Q: What does the starting design look like, and how does it sit? The target is a DksA/TraR C4-type zinc finger domain-containing protein from Rhodospirillaceae.

Target sequence: MCTEPDYNFFLRLLQEQKVQLQELIDNVRDNARPVELDQTKVGRLSRMDAMQSQAMAKETQRRRKTDITRIDAAIKRIKDADYGFCCVCDELIPKKRLEFDPATTTCVQCAQTHARPN

Starting minibinder: QPEALVREVEALARRFGLPPEFRPAGAAAGNDPPAVVHRFYARARRANFRRRQRAEERGASPEEERRLREEERRELEEIARETIRELRRLAQ

In silico complex, binder last:
């Protein structure tokens, strides 16, 4: 039999992760700003490095915002007494899987056989 | 009333060759009879957990616990009816 999740533990963990992500989002906004480009050959190589750094910063911000959305959904599932169950097969998600990714909605088997949760 | 519906689920599961309280190894993610029966029991356990969690969070009185148990019974009836409908469709 799988162990039922400790809601107090996971709620605290999710809230801590959300605070950390929000601080990172707030502190890194300037790296996504457009860069004025230089047209010389040497300036072109510098422009490429700057554009790559900007693209990486934008992608990092997208991932952080997506993670916050996942965390908010998990907190709502805790409040609804619905957290810790696979959305596909309704079985308990193993404790170690939830400890690794507390915002997950699927067990390992369902994650491997389904692209999207219900 | 849920007991009769649960017996019907079990009877239909037996017609597909599944033992009482069938529990396949690993998660059952399909729509075939073993998966449908597996999800019935998983959903029933999930509904029972929801009732117990809400009772604990609210510090439920005996009267509130009776109301929560009635909600669980109604949820189990809905789960069983859906399961019966699906198993009958698959028997076609």
């Amino acid at each position: 039999m799988c162990t039922e999740p400790d809601y107090n533990f996971f709620l605290r963990l999710l809230q801590e992760q959300k605070v950390q992500l929000q601080e990172l989002i707030d502190n890194v906004r300037d790296n996504a700003r457009p860069v004025e480009l230089d047209q010389t050959k040497v300036g072109r190589l510098s422009r490429m490095d700057a554009m790559q750094s900007q693209a990486m910063a934008k992608e990092t911000q997208r991932r952080r915002k997506t993670d916050i959305t996942r965390i908010d959904a998990a907190i709502k599932r805790i409040k609804d007494a619905d957290y810790g169950f696979c959305c596909v097969c309704d079985e308990l998600i193993p404790k170690k899987r939830l400890e690794f990714d507390p915002a997950t909605t699927t067990c390992v088997q369902c994650a491997q056989t389904h692209a999207r949760p219900n | 009333q849920p007991e009769a519906l649960v017996r019907e689920v079990e009877a239909l599961a037996r017609r597909f060759g599944l033992p009482p309280e069938f529990r396949p190894a690993g998660a059952a993610a399909g729509n075939d009879p073993p998966a449908v029966v597996h999800r019935f029991y998983a959903r029933a356990r999930r509904a029972n957990f929801r009732r117990r969690q809400r009772a604990e969070e609210r510090g439920a009185s005996p009267e509130e616990e009776r109301r929560l148990r009635e909600e669980e019974r109604r949820e189990l009836e809905e789960i069983a009816r859906e399961t019966i409908r699906e198993l009958r469709r698959l028997a076609q």

A: All structures and binding outcomes here are computed predictions, not laboratory measurements. The binder lays its second helix across an acidic, largely loop-built surface. Its Arg45 forms a salt bridge with the target's Glu91, Arg46 with Asp82 and Asp90, Arg50 with Asp82, and Arg52 with Glu4. Among these, the binder's Phe49 rests against the target's Glu4, Tyr7 and Phe85.

Q: What happens with F49I and R52F together?

A: Predicted binding is far weaker, and the variant cannot be placed reliably. The mutations remove both the aromatic ring beside the target's Tyr7 and Phe85 and the charge facing Glu4, so their effects cannot be separated. The starting design remains the reference, the best so far, on which each variant is built.

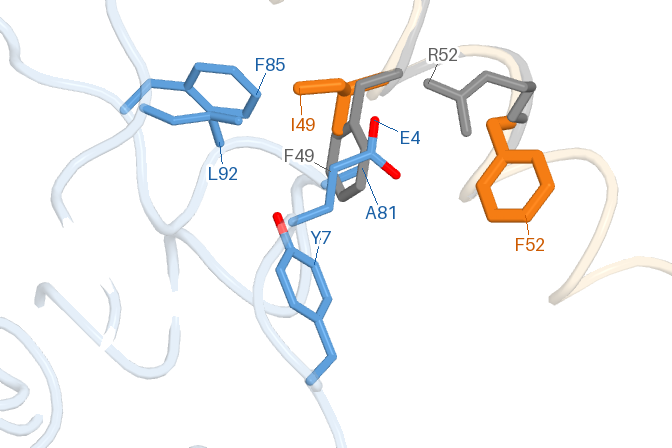
F49I and R52F laid onto the earlier pose near the target's Glu4, Tyr7 and Phe85, with old side chains gray, new ones orange and target residues blue. These views use one predicted model apiece and draw its polar contacts as dashes; the discussion ignores those that don't recur across predictions.

Q: And Q53M, on the same helix?

A: Predicted binding is essentially unchanged, so the mutation is not kept. Gln53 touches the target's Tyr7 and Ala81, while methionine keeps only Tyr7, and the binder's Arg23 gains a salt bridge to Glu91. The glutamine's amide seems dispensable.

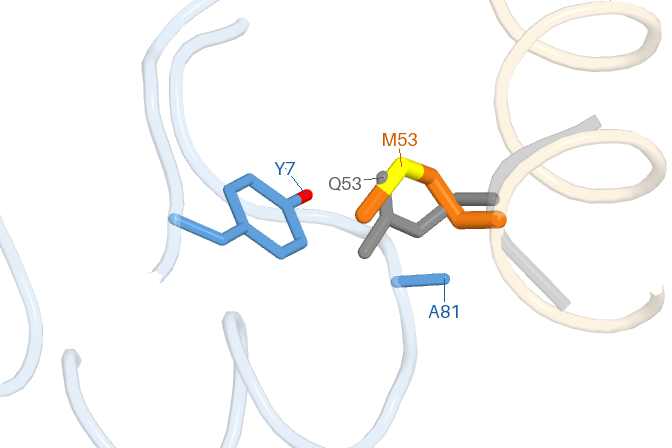
Q53M with the target's Tyr7 and Ala81.

Q: What does R52G do?

A: It brings a large predicted loss. Glycine gives up the salt bridge to the target's Glu4 and makes no lasting contact in its place. Its flexibility may also loosen the binding helix.

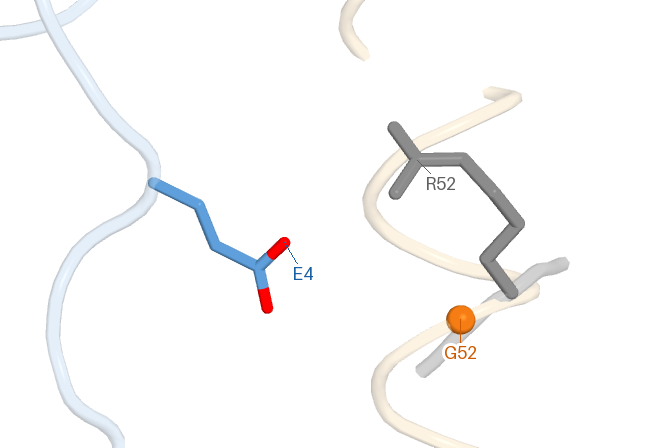
R52G with the target's Glu4.

Q: How about E57Q, farther along that helix?

A: This mutation is predicted to strengthen binding, and the variant becomes the reference. Glu57 only grazes the target's Tyr7, whereas Gln57 hydrogen-bonds to the backbone of Ile78. An amide can donate a hydrogen bond where a carboxylate cannot, and shedding negative charge probably suits this acidic surface. The gain comes even though the binder's Arg54 loses its hydrogen bond to the Asp80 backbone.

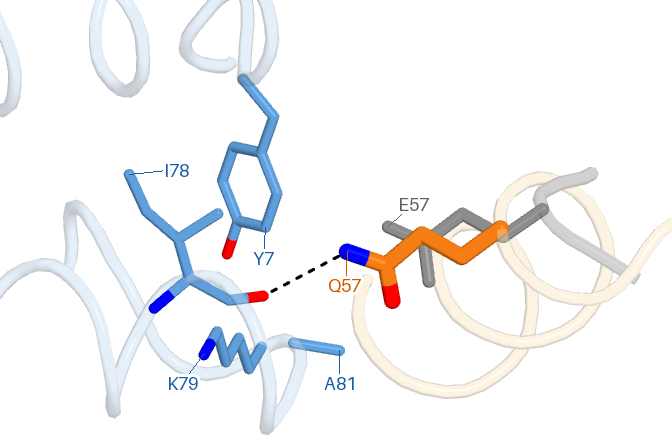
E57Q with the target's Tyr7, Ile78, Lys79 and Ala81.

Q: What comes of R54A?

A: Predicted binding holds about level, and the reference stays. Arg54 now only brushes the target's Asp80 and Ala81, and alanine still brushes Ala81, so there is apparently little to lose.

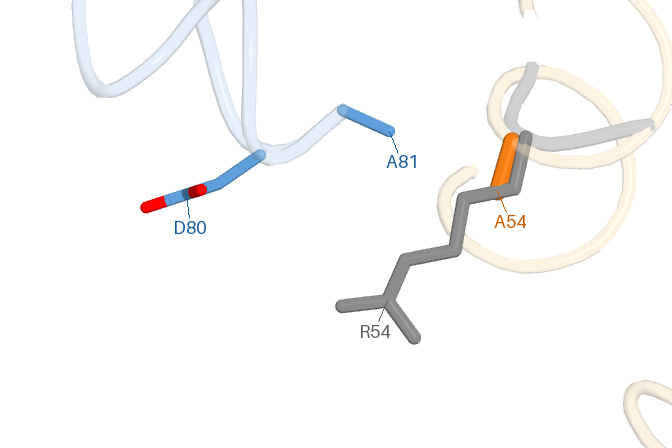
R54A with the target's Asp80 and Ala81.

Q: What about R46M?

A: The modelled interface deteriorates sharply, leaving no dependable pose. In the reference, Arg46 bridges the target's Asp82 and Asp90, lies against Phe85 and Asp90, and hydrogen-bonds to the Cys86 backbone. Methionine is long and flexible too, but lacks the charge and hydrogen-bond donors that this site appears to need.

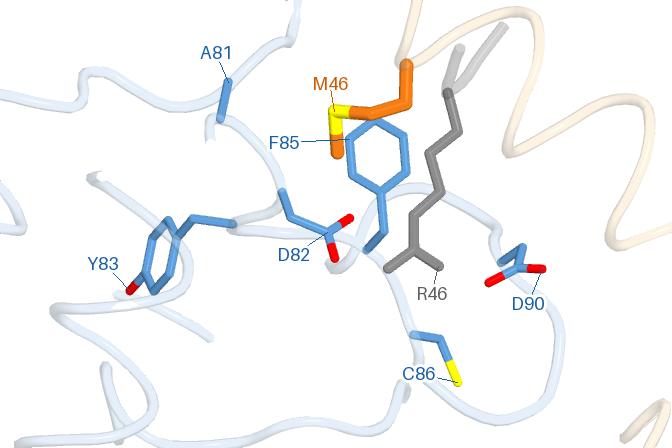
R46M with the target's Asp82, Phe85, Cys86 and Asp90.

Q: And R46Y?

A: Tyrosine is predicted to bind far worse, with its placement on the target uncertain. A ring might in principle suit the target's Phe85, but a neutral hydroxyl is probably a poor substitute for arginine's charge between Asp82 and Asp90.

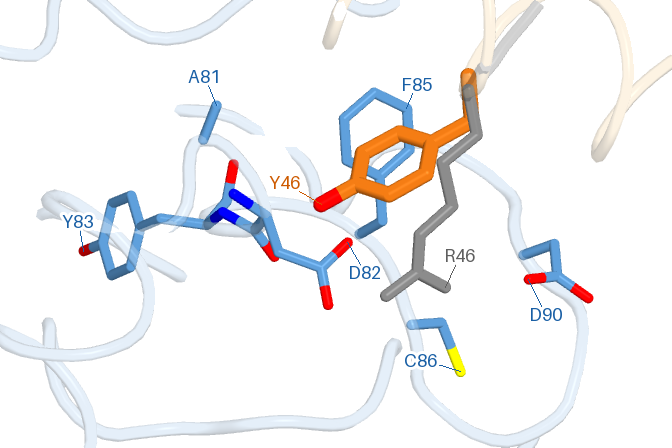
R46Y laid onto the earlier pose near the target's Asp82, Phe85 and Asp90.

Q: How does R43L fare alongside R50H?

A: The pair is predicted to weaken binding greatly. Leu43 touches the target's Asp90 as arginine does, and His50 still meets Ala81, but the salt bridge to Asp82 is gone. The binder's Arg46 also loses its Cys86 hydrogen bond and its close packing with Asp90. Reduced positive charge is a plausible cause, though neither mutation is isolated.

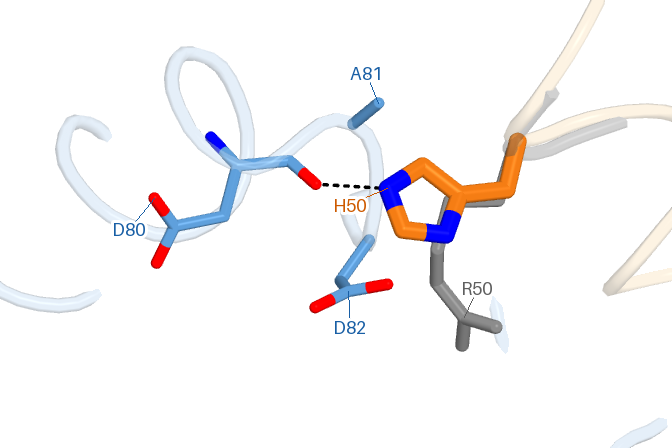
R50H with the target's Asp80, Ala81 and Asp82.

Q: What does R50E do by itself?

A: The predicted loss is large, and no trustworthy pose emerges. Arg50 lies against the target's Ala81 and pairs with Asp82. Glutamate puts a negative charge in that spot, probably turning attraction into repulsion.

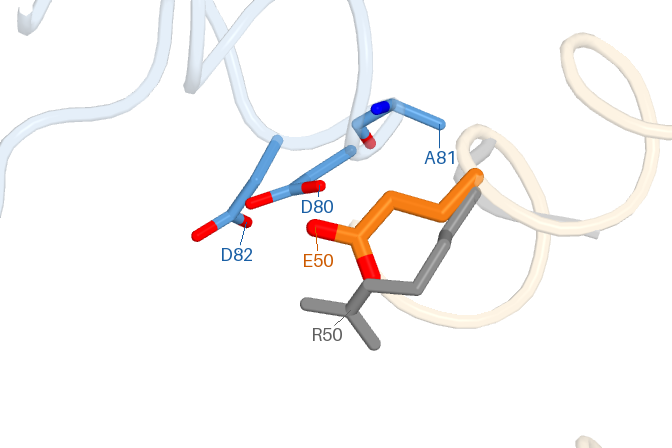
R50E laid onto the earlier pose near the target's Asp80, Ala81 and Asp82.

Q: What happens when F49R is combined with Q57E?

A: Predicted binding is much weaker, with no clear placement. Phe49's ring, which contacts the target's Glu4, Pro5, Tyr7 and Phe85 in the reference, gives way to a charged chain, and position 57 loses the amide that bonds to Ile78. Since the starting design docks with Glu57, suspicion falls mainly on Arg49, although it is not tested alone.

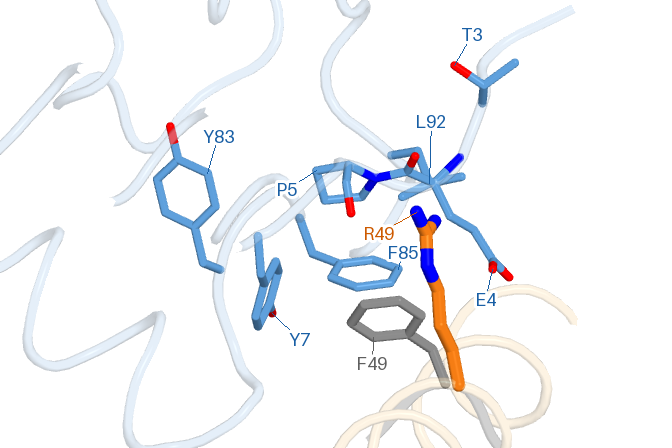
F49R laid onto the earlier pose near the target's Glu4, Pro5, Tyr7 and Phe85.

Q: How does R52L compare with the reference?

A: It is predicted to bind worse. Leucine cannot replace the salt bridge to the target's Glu4 and finds no stable partner. The binder's Arg54 regains its bond to the Asp80 backbone, apparently without making up the difference.

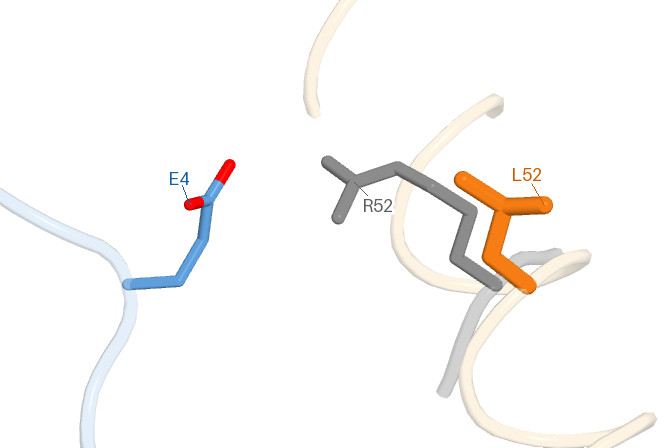
R52L with the target's Glu4.

Q: What about R46K with Q57Y?

A: The modelled interface deteriorates. Lys46 keeps the bridges to the target's Asp82 and Asp90 and the Phe85 contact, but loses the Cys86 hydrogen bond and the packing with Asp90. Tyr57 gives up the Ile78 bond, while the binder's Arg54 again reaches Asp80. Either mutation could be responsible. The surviving pose does suggest that positive charge at 46 helps hold the binder in place.

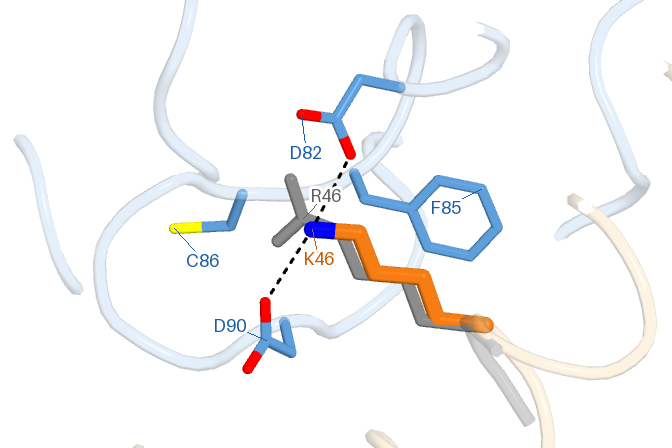
R46K with the target's Asp82, Phe85, Cys86 and Asp90.

Q: What does A28F do, in a binder loop?

A: There is no appreciable predicted change, and it is not carried forward. Ala28 just skims the target's Cys89, while phenylalanine settles against Cys89 and Glu91, and the binder's Arg23 bridges to Glu91. The contacts do not explain why these additions bring no benefit.

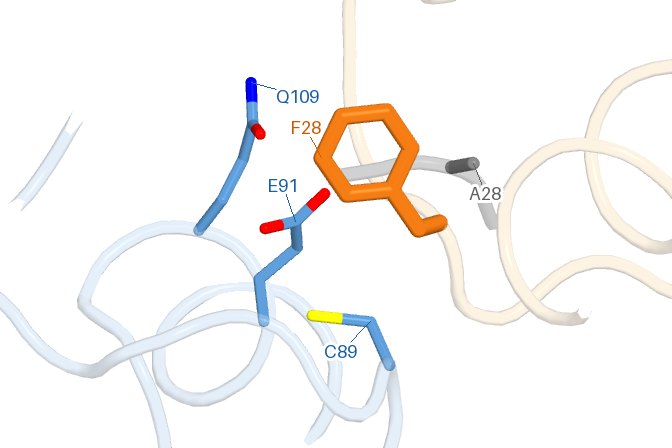
A28F with the target's Cys89, Glu91 and Gln109.

Q: And R52I?

A: Isoleucine is predicted to weaken binding. The salt bridge to the target's Glu4 disappears with nothing to replace it, and the binder's Arg46 packs less closely with Asp90. As with leucine, hydrophobic bulk seems no substitute for charge.

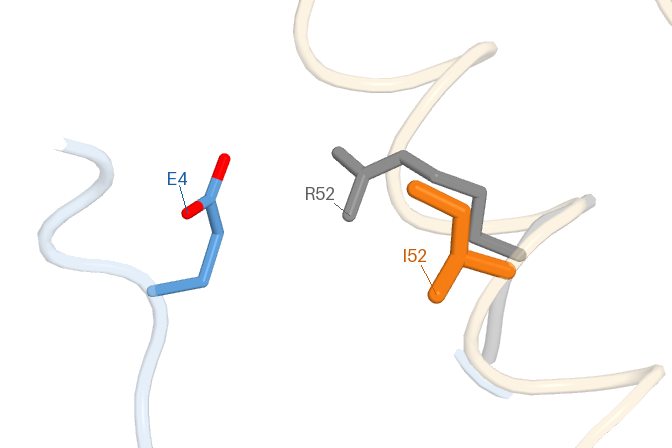
R52I with the target's Glu4.

Q: What follows from R46P plus R52G?

A: The result is a large predicted loss with no reliable pose. The variant removes the side chains that bridge to the target's Asp82, Asp90 and Glu4, and both proline and glycine tend to destabilize helices. R52G is already costly alone in the starting design, so proline's share is unclear.

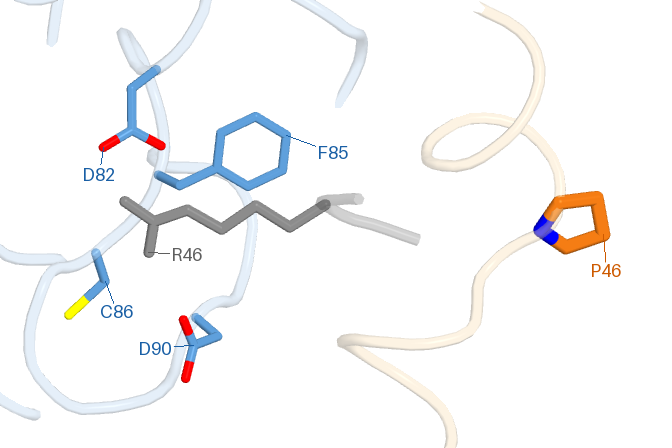
R46P laid onto the earlier pose near the target's Asp82, Phe85, Cys86 and Asp90.

Q: How do R43Q and R50V fare together?

A: Predicted binding is weaker. Gln43 keeps contact with the target's Asp90 and adds a hydrogen bond to it, but Val50 merely touches Asp82, without arginine's salt bridge or Ala81 contact. The binder's Arg46 also loses its Cys86 bond. This fits a need for positive charge at 50, though position 43 may contribute.

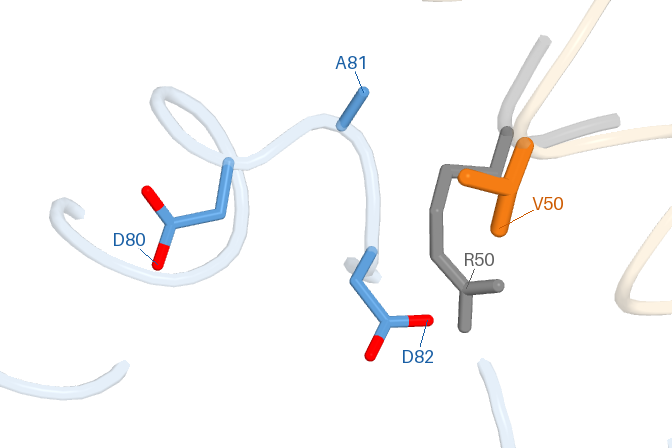
R50V with the target's Asp80, Ala81 and Asp82.

Q: What about D32G with H38A?

A: The modelled interface improves, making this variant the reference. Loop position 32 has no persistent target contact before or after. On the helix, His38 touches and hydrogen-bonds to the target's Glu91, which alanine hardly reaches. Meanwhile the binder's Ala28 gains contact with Glu91, and Ala29 with Gln109. A smaller side chain, a more flexible loop or less negative charge may let that loop settle closer, but neither mutation can be credited alone.

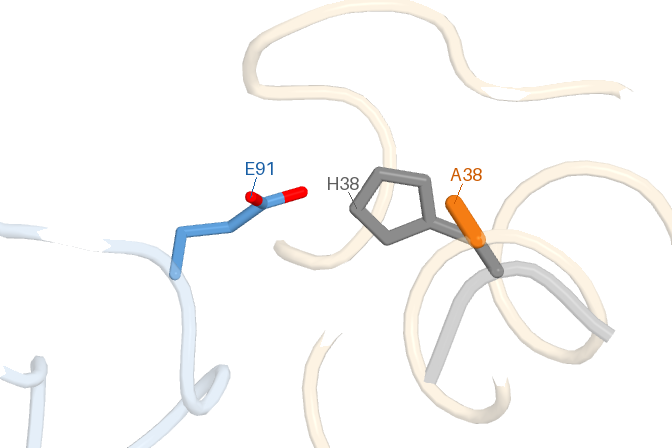
H38A with the target's Glu91.

Q: And P62E, in the binder's third helix?

A: Predicted binding is about the same, so it is not kept. Neither proline nor glutamate engages the target, which probably explains the indifference. The binder's Arg50 loses its contact with Ala81 at no evident cost.

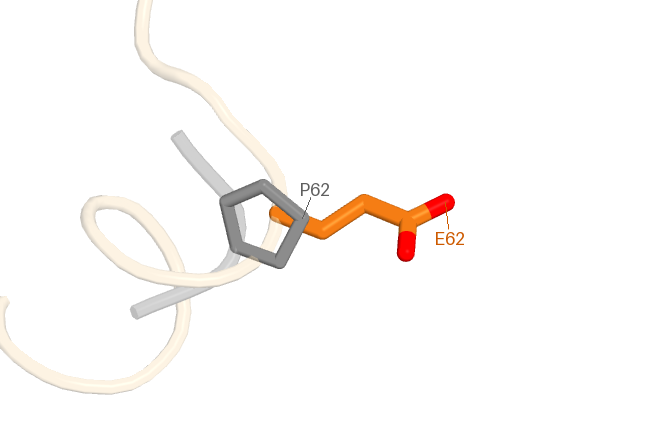
P62E, with no target residue close enough to be drawn.

Q: Which design comes out best overall?

A: The one carrying D32G, H38A and E57Q, which has a confidently modelled interface and is predicted to bind better than the start.

Final sequence: QPEALVREVEALARRFGLPPEFRPAGAAAGNGPPAVVARFYARARRANFRRRQRAEQRGASPEEERRLREEERRELEEIARETIRELRRLAQ

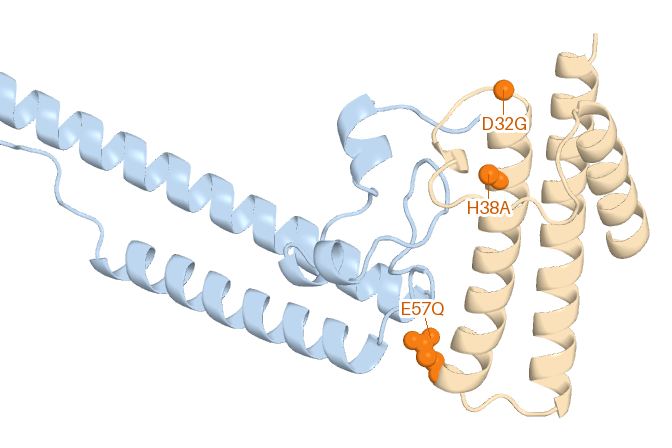
The final complex, with the target pale blue, the binder pale orange and side chains that differ from the start as orange spheres.

Q: What does this target want from a binder?

A: The predictions favor a helix presenting positive charges to the target's acidic loops: Arg46 between Asp82 and Asp90, Arg50 beside Asp82, and Arg52 facing Glu4. Arg45 also pairs with Glu91, but is never varied. An aromatic residue at 49 appears to suit Tyr7 and Phe85, though that evidence comes from paired mutations. At 57, glutamine is favored for its hydrogen bond to the Ile78 backbone, and Gly32 with Ala38 is favored as a pair. Binder positions 28, 53, 54 and 62 tolerate the substitutions tried.

The predictions argue against neutral residues at 46 or 52, acidic ones at 50 or 57, and probably glycine or proline within the binding helix.